# Fitting a minibinder to a helix-and-loop surface of an N-acetyltransferase

How do you hold on to a surface where oily and charged groups sit side by side? Covering a nonpolar patch releases water, which helps, but covering a neighboring lysine or arginine is costly unless the binder offers it a partner. Glycines add a further difficulty, because they have only backbone to offer. Our site poses this problem across two helical stretches and a loop of an N-acetyltransferase from Flavobacteriales.

Here is the target: MVSHNKFDKQFELCLENGGKAIVSYTKNGNHLNLIHSEVPTHLRGQGIGKELVLKTFDAIRKEGFTATAHCSYIKAVRQRNPLYADVIQL

And here is the starting minibinder, 87 residues long: RKRLTLILANGTVIEVDISVEDDDNFDVWGEAKYDGDNVKFSLVFFDENDDVFDQSDITIPYSEVDGATTTLELANGKTADISFRIQ

Folding the sequences together gives this model.
């Protein structure tokens, strides 16, 4: 599950080791500019980054926001998952 | 091997060929942007399960892009060979 930290303007996925992976944004009204994602390098290739980004997209849709993907990683995931085109712009 | 067709803001079409050592099951996403007098190529590598296993930025002076080649050591320890050609 992804948690929406509105104070720090980021979505957070809690990891089993107590760390977290994040997607951070800037906000313009009801639109979120997704500017950065962070997954520990040693955990890449384990599906954590994909889970983080897709669950972030789900949370954005559920909370009634729209967004633009500005980070290359988020853009790549969005392009490979066109079902989110209604919420996440490139 | 994979081939990307990337387009710069001025309309220049760049063909990027990527091969990964002993891996025919990867996929790759890319984009190209100006970075001053350089071109910055951003590449995201996906494994056969559609999970990202590496991400890399390559910066090449615009005048040197056509015919450029480079190698990357990916997070999985394999080598990627990358070549660039202006169409």
């Amino acid at each position: 599950m992804v948690s929406h930290n509105k104070f720090d303007k980021q979505f957070e996925l809690c990891l089993e080791n107590g760390g977290k992976a994040i997607v951070s944004y800037t906000k313009n009204g009801n639109h979120l500019n997704l500017i950065h994602s962070e997954v520990p390098t040693h955990l890449r290739g384990q599906g954590i980054g994909k889970e983080l980004v897709l669950k972030t997209f789900d949370a954005i849709r559920k909370e009634g926001f729209t967004a633009t993907a500005h980070c290359s990683y988020i853009k790549a995931v969005r392009q490979r998952n066109p079902l989110y085109a209604d919420v996440i712009q490139l | 091997r994979k081939r990307l067709t990337l387009i710069l803001a001025n309309g220049t079409v760049i063909e990027v060929d990527i091969s990964v050592e002993d891996d025919d099951n990867f996929d790759v996403w890319g984009e190209a942007k100006y970075d001053g007098d350089n071109v910055k190529f951003s590449l995201v590598f996906f494994d056969e399960n559609d999970d990202v296993f590496d991400q890399s930025d390559i910066t090449i002076p615009y005048s040197e892009v056509d015919g450029a080649t480079t190698t990357l050591e990916l997070a999985n320890g394999k080598t990627a060979d990358i070549s660039f050609r202006i169409q």

Every structure and outcome that follows is a computed prediction, and none has been measured in an experiment. A script chooses the edits, and each candidate is built from and compared with the best design so far, which we call the working design. At the outset, the binder cannot be placed on the target with confidence.

## The binder's strands and loops

We begin with N10D, which puts a negative charge on a binder loop where the asparagine has no contacts we can assign. The edit is computed to be about neutral. The placement remains uncertain, so we learn little about this position, and we keep N10.

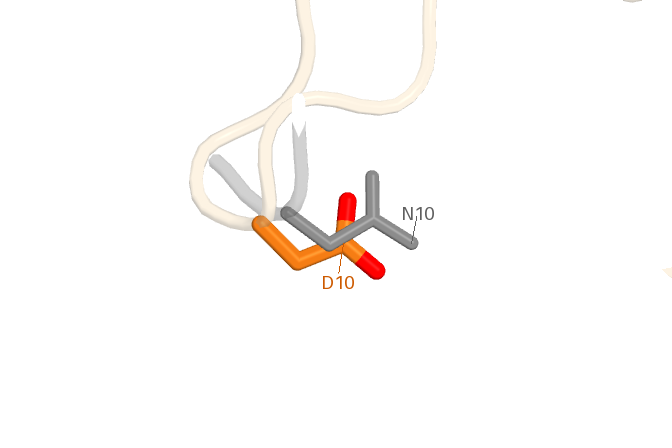
Binder edit N10D, with the old side chain gray and the new one orange; target residues, blue in these close-ups, are too distant to appear here. The close-ups each come from a single predicted structure, whose polar contacts are dashed; a bond that most other predictions lack is treated as absent in the text.

The next candidate pairs F46Q, on strand 4, with D50N, in a loop. An aromatic ring and an acid, neither with known partners, both become amides. This candidate underperforms in silico. It still has no reliable placement, so contacts cannot explain the decline.

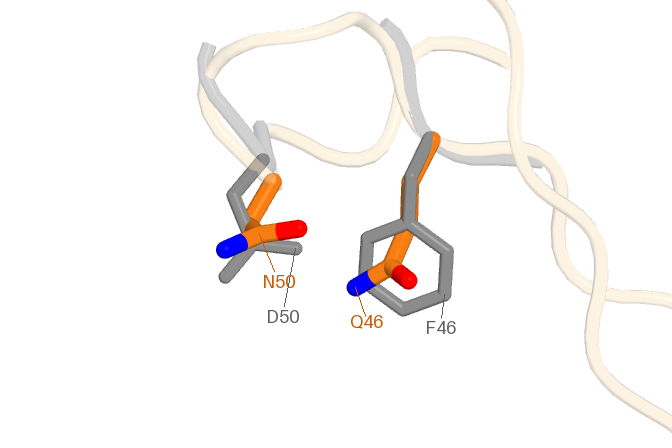
F46Q and D50N, with the old binder laid onto the new pose and no target residue close enough to draw.

On strand 3, D27G removes an acidic side chain and E31D shortens another, again with no established contacts beforehand. The pair is computed to be unfavorable. Glycine and aspartate are generally poor strand formers, which may matter, but we have no dependable interface to inspect.

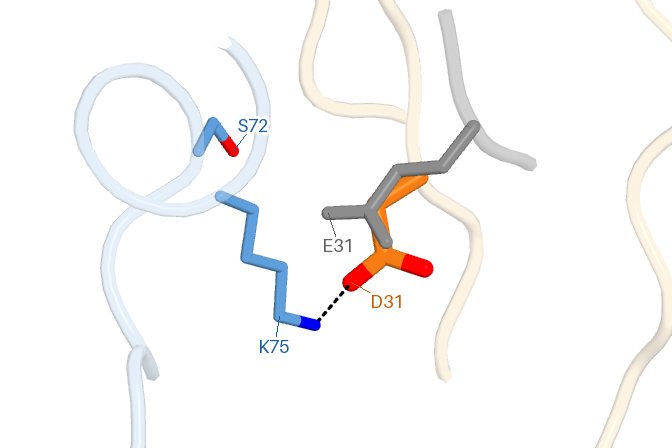
E31D, shown with target S72 and K75.

Now take V52P, in a loop, together with Q55M, on strand 5. Neither original residue has a defined partner. This candidate outperforms the starting design in silico by a wide margin and becomes the working design.

We can now see an interface. P52 nestles against target G49, K50, Y73 and V77, and its backbone hydrogen-bonds to that tyrosine. M55 lies against target S72 and Y73. Plausibly, proline stiffens the loop in a shape that fits between the helices, while methionine gives the tyrosine a nonpolar neighbor. For now the edits share the credit.

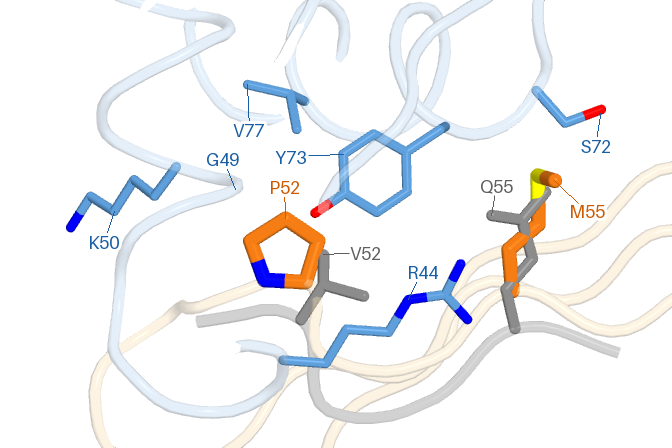
V52P and Q55M, shown with target R44, G49, K50, S72, Y73 and V77.

## Along the target helix from S72 to R80

K33L replaces a strand 3 lysine that sits near the like charge of target K75. With it comes F46L, replacing a ring that rests on target A76 and R80. The combination is computed to be strongly unfavorable.

L33 makes no lasting contact, and L46 meets target Y73 and R80. Binder D50 and D51 pick up contacts, but P52 loses target G49 and K50, and E31 loses its hydrogen bond to target S72. Any relief from repulsion seems outweighed by a shift in how the binder sits.

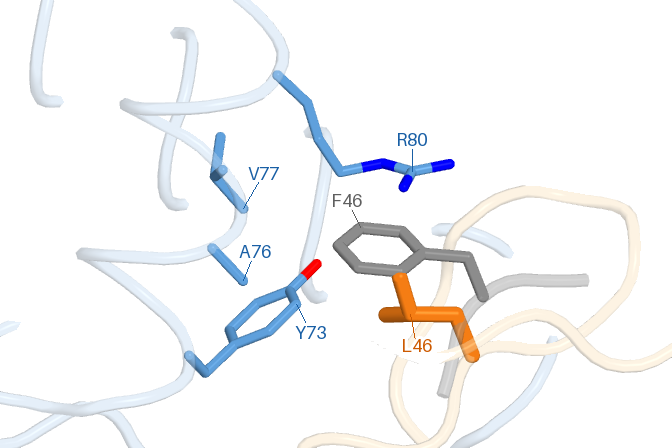
F46L, shown with target Y73, A76, V77 and R80.

D27E lengthens the acid that forms a salt bridge with target R80, while V44P replaces a strand 4 valine touching target S72, Y73 and A76. In silico, the candidate underperforms badly, and its placement becomes uncertain. Proline lacks the backbone NH used in strand pairing, so V44P is a reasonable suspect, though the longer acid may also contribute.

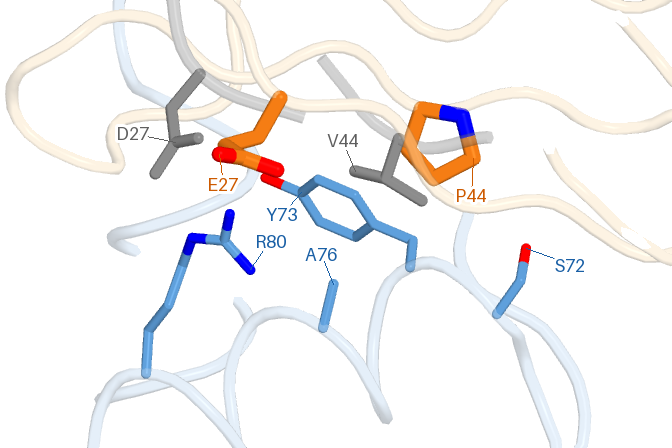
V44P and D27E, shown with target S72, Y73, A76 and R80.

In the loop, D50E extends another acid paired with target R80, and P52Y replaces the proline seated among target G49, K50, Y73 and V77. These edits are computed to be very unfavorable. E50 switches its salt bridge to target K50, Y52 lies against target R44 and Y73, and binder E31 and M55 lose interactions with target S72. The tyrosine may be too large for the proline's niche, but its effect is not isolated.

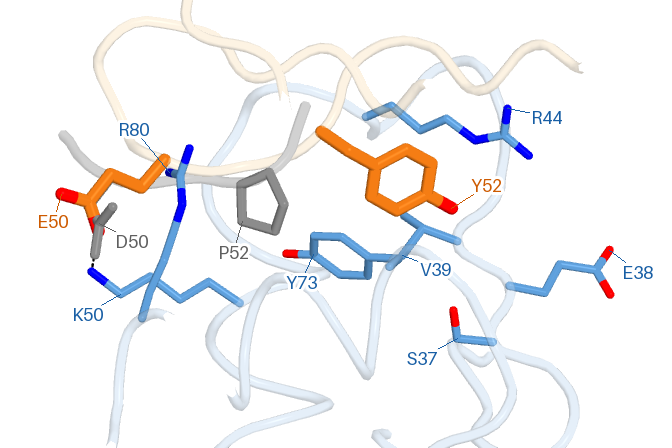
P52Y and D50E, shown with target residues including R44, K50, Y73 and R80.

What about F46L alone, exchanging the ring over target A76 and R80 for a branched side chain? It underperforms in silico. Leucine again reaches target Y73 and R80 while leaving A76. The binder's loop gains contacts, but V44 also leaves target A76, and E31 loses its hydrogen bond to target S72. The broad, flat ring probably helps seat the sheet. Since the decline was larger with K33L included, that edit appears to have added a cost.

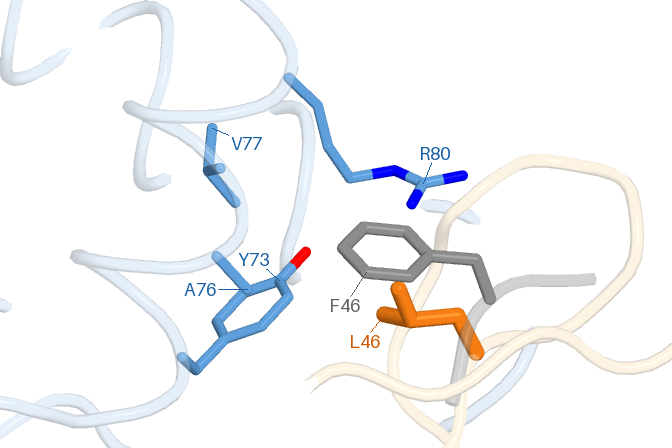
F46L as a single edit, shown with target Y73, A76, V77 and R80.

K33M and F46D revisit the lysine near target K75 and the ring on target A76 and R80. The computed result is strongly unfavorable, and the binder no longer has a dependable position. You might expect aspartate to suit the arginine, but it cannot supply the ring's nonpolar surface. That is a likely cost, although K33M could share the blame.

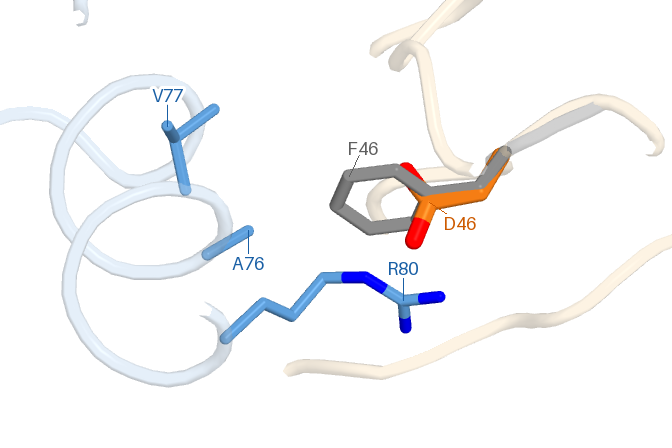
F46D, with the variant laid onto the earlier design's pose beside target A76, V77 and R80.

M55I puts a branched side chain where methionine touches target S72 and Y73. In silico, the candidate is about level with the working design. Isoleucine reaches the same residues, suggesting that this spot accepts more than one nonpolar shape. We keep methionine.

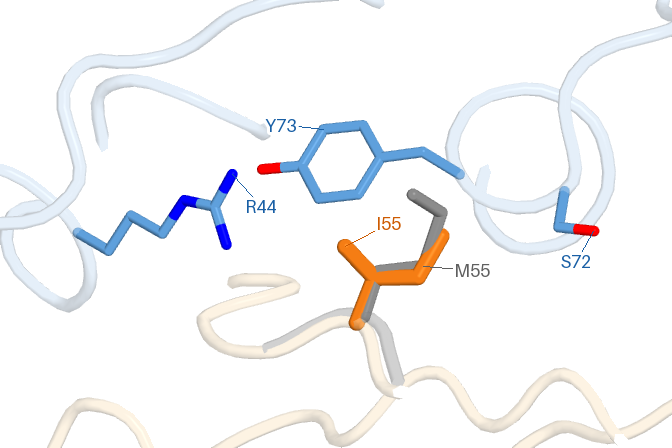
M55I, shown with target R44, S72 and Y73.

## Around the target loop and its neighboring helices

F53Y adds a hydroxyl to a strand 5 ring that only grazes target R44 and G45. The edit is computed to be unfavorable. Tyrosine brushes the same residues just as lightly, so the contacts leave this result unexplained.

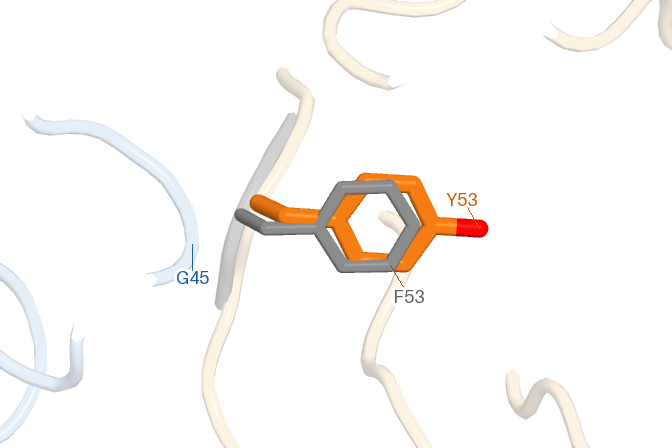
F53Y, shown with target G45.

E31S shortens the glutamate that hydrogen-bonds to target S72 and forms a salt bridge with target K75. Alongside it, F46M replaces the ring on target A76 and R80. This candidate greatly underperforms in silico and cannot be placed reliably. Serine lacks glutamate's charge and reach, and methionine lacks the ring's rigid face, so either edit could be responsible.

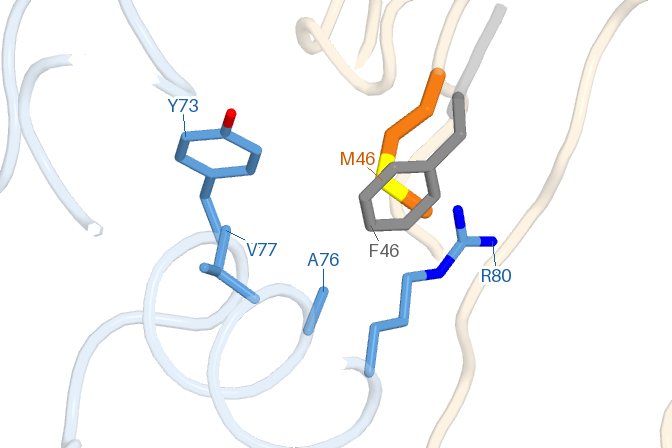
F46M, shown with target Y73, A76, V77 and R80.

N49D turns a loop amide that skims target K50 into an acid of nearly the same shape. The candidate outperforms the working design in silico, and we carry the edit forward. D49 still makes only glancing contact with that lysine. The likely explanation is electrostatic attraction, which can act over a distance without a close salt bridge.

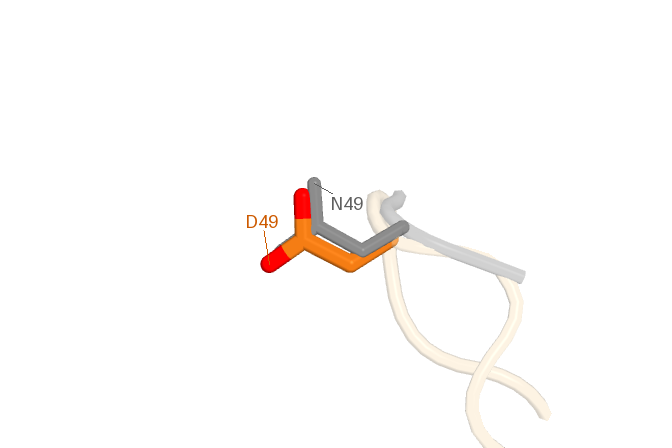
N49D, with no target residue close enough to draw.

D27N and E31I together neutralize strand 3 acids: D27 pairs with target R80, and E31 with target S72 and K75. The change is computed to be highly unfavorable, leaving no trustworthy binding arrangement. We cannot separate the edits, but the result fits the idea that these acids align the strand with the helix's positive charges.

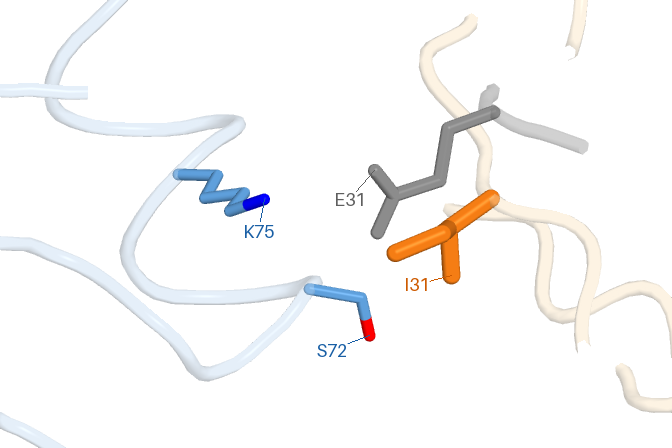
E31I, shown with target S72 and K75.

P52V restores the original valine where proline meets target G49, K50, Y73 and V77. The candidate underperforms by a large margin in silico. The binder loses its defined position even though M55 and D49 remain, so this single edit shows that the modelled interface depends on the proline. Valine is also small and nonpolar, which points to ring shape or backbone restraint as the reason.

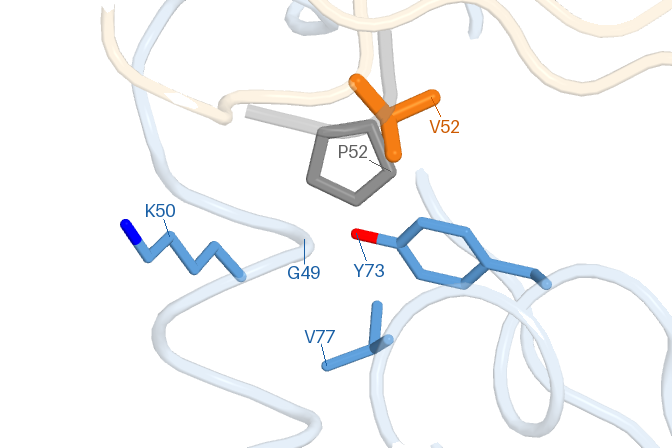
P52V, shown with target G49, K50, Y73 and V77.

In the same loop, D49G removes the acid lightly touching target K50, and D50L replaces one that now forms salt bridges with target K50 and R80. Together they are computed to be strongly unfavorable, and the placement is again unresolved. Lost negative charge is a plausible cause, and glycine may also loosen the loop.

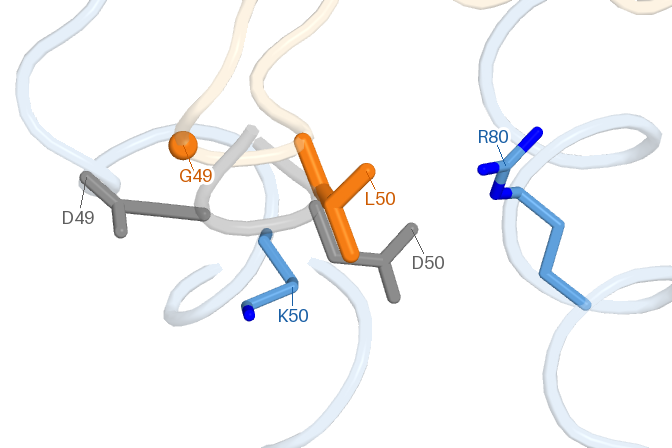
D50L and D49G, shown with target K50 and R80.

## The rim of the interface and beyond

D22V, in a loop, and S56K, on strand 5, change residues with no persistent target contact. This candidate outperforms the working design in silico and takes its place. Neither new side chain settles against the target. Elsewhere, binder D54 gains a salt bridge with target R44, while D50 gives up the one with target K50. The benefit may come from that rearrangement, but we cannot assign it to either edit.

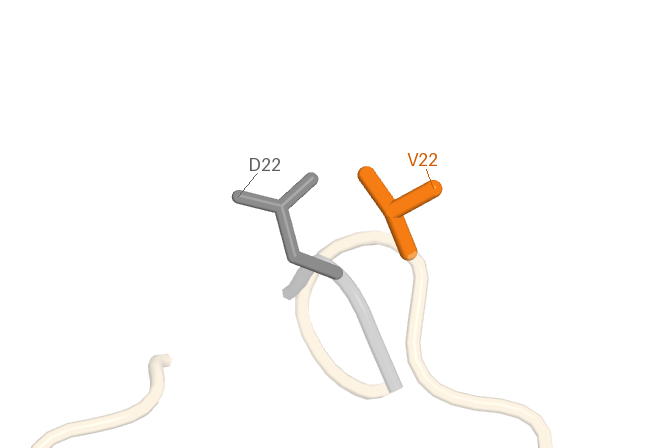
D22V, with no target residue close enough to draw.

K2I, on strand 1, and D66N, in a loop, each remove a charge from a position without regular target contact. The pair is computed to be unfavorable. The replacements do not engage the target either, so the contacts offer no explanation.

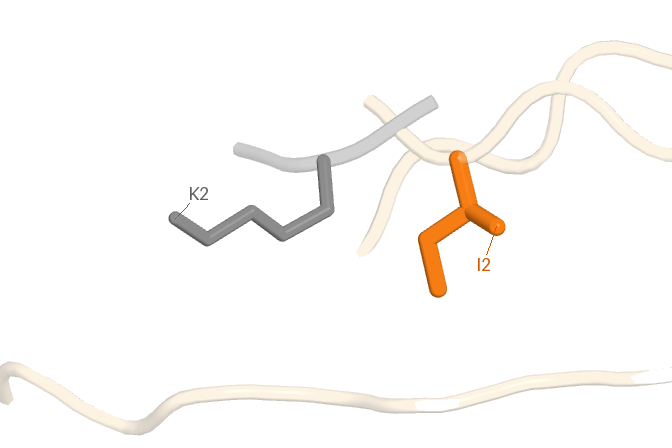
K2I, with the old binder laid onto the new pose and no target residue close enough to draw.

K33D reverses the charge near target K75, and F53E puts an acid where the ring brushes target R44 and G45. In silico, this candidate underperforms severely. D33 finds no stable partner, and E53 remains a marginal contact. Meanwhile, binder D51 loses its hydrogen bonds to the backbone of target G47 and K50, and P52 loses target G49. The added acids form no salt bridges, and one or both edits apparently unsettle the loop.

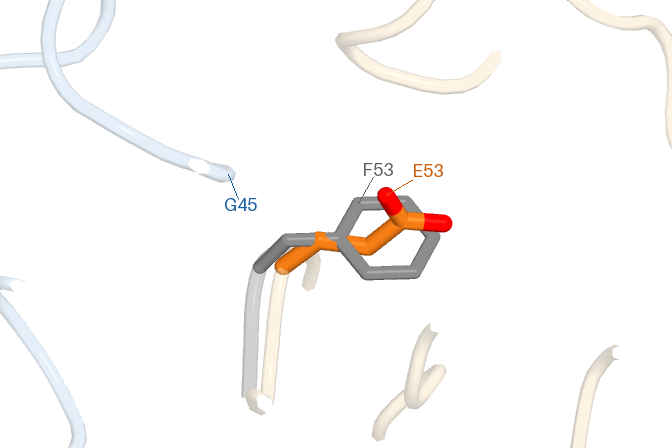
F53E, shown with target G45.

## The interface as a whole

The best design overall carries D22V, N49D, V52P, Q55M and S56K. It far outperforms the starting design in silico, and its interface is predicted with confidence.

Here is its sequence: RKRLTLILANGTVIEVDISVEVDDNFDVWGEAKYDGDNVKFSLVFFDEDDDPFDMKDITIPYSEVDGATTTLELANGKTADISFRIQ

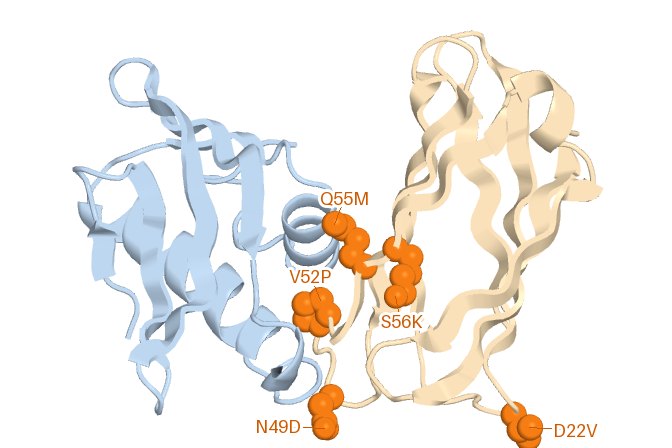
The final complex, with the target pale blue, the binder pale orange and side chains that differ from the start as orange spheres.

So what does this target want? The predictions favor a compact nonpolar center. The clearest case is proline at binder position 52, fitted against target G49, K50, Y73 and V77. Phenylalanine is preferred at 46, over target A76 and R80, with V44 beside it on target Y73 and A76. Position 55 accepts methionine or isoleucine. Binder W29 covers target S72, K75 and A76 and hydrogen-bonds to target Q79, though no candidate tests its importance.

Around that center, the predictions favor acids in particular places: binder D27 and D50 at target R80, E31 at target S72 and K75, D49 near target K50, and D54 at target R44. Of these, only D49 is supported by a single edit, and in the final model its backbone hydrogen-bonds to that lysine. Binder D51 answers the glycine-rich stretch by hydrogen-bonding to the backbone of target G47 and K50.

The predictions disfavor swapping binder P52 for valine, trimming F46 to leucine, or adding a hydroxyl to F53. Paired edits also caution against stripping the interface acids, putting proline into strand 4, or replacing K33 merely because it sits near a like charge. An acid near a basic residue is no guarantee of better predicted binding, so judge each new charge by whether the loop and the nonpolar center stay seated.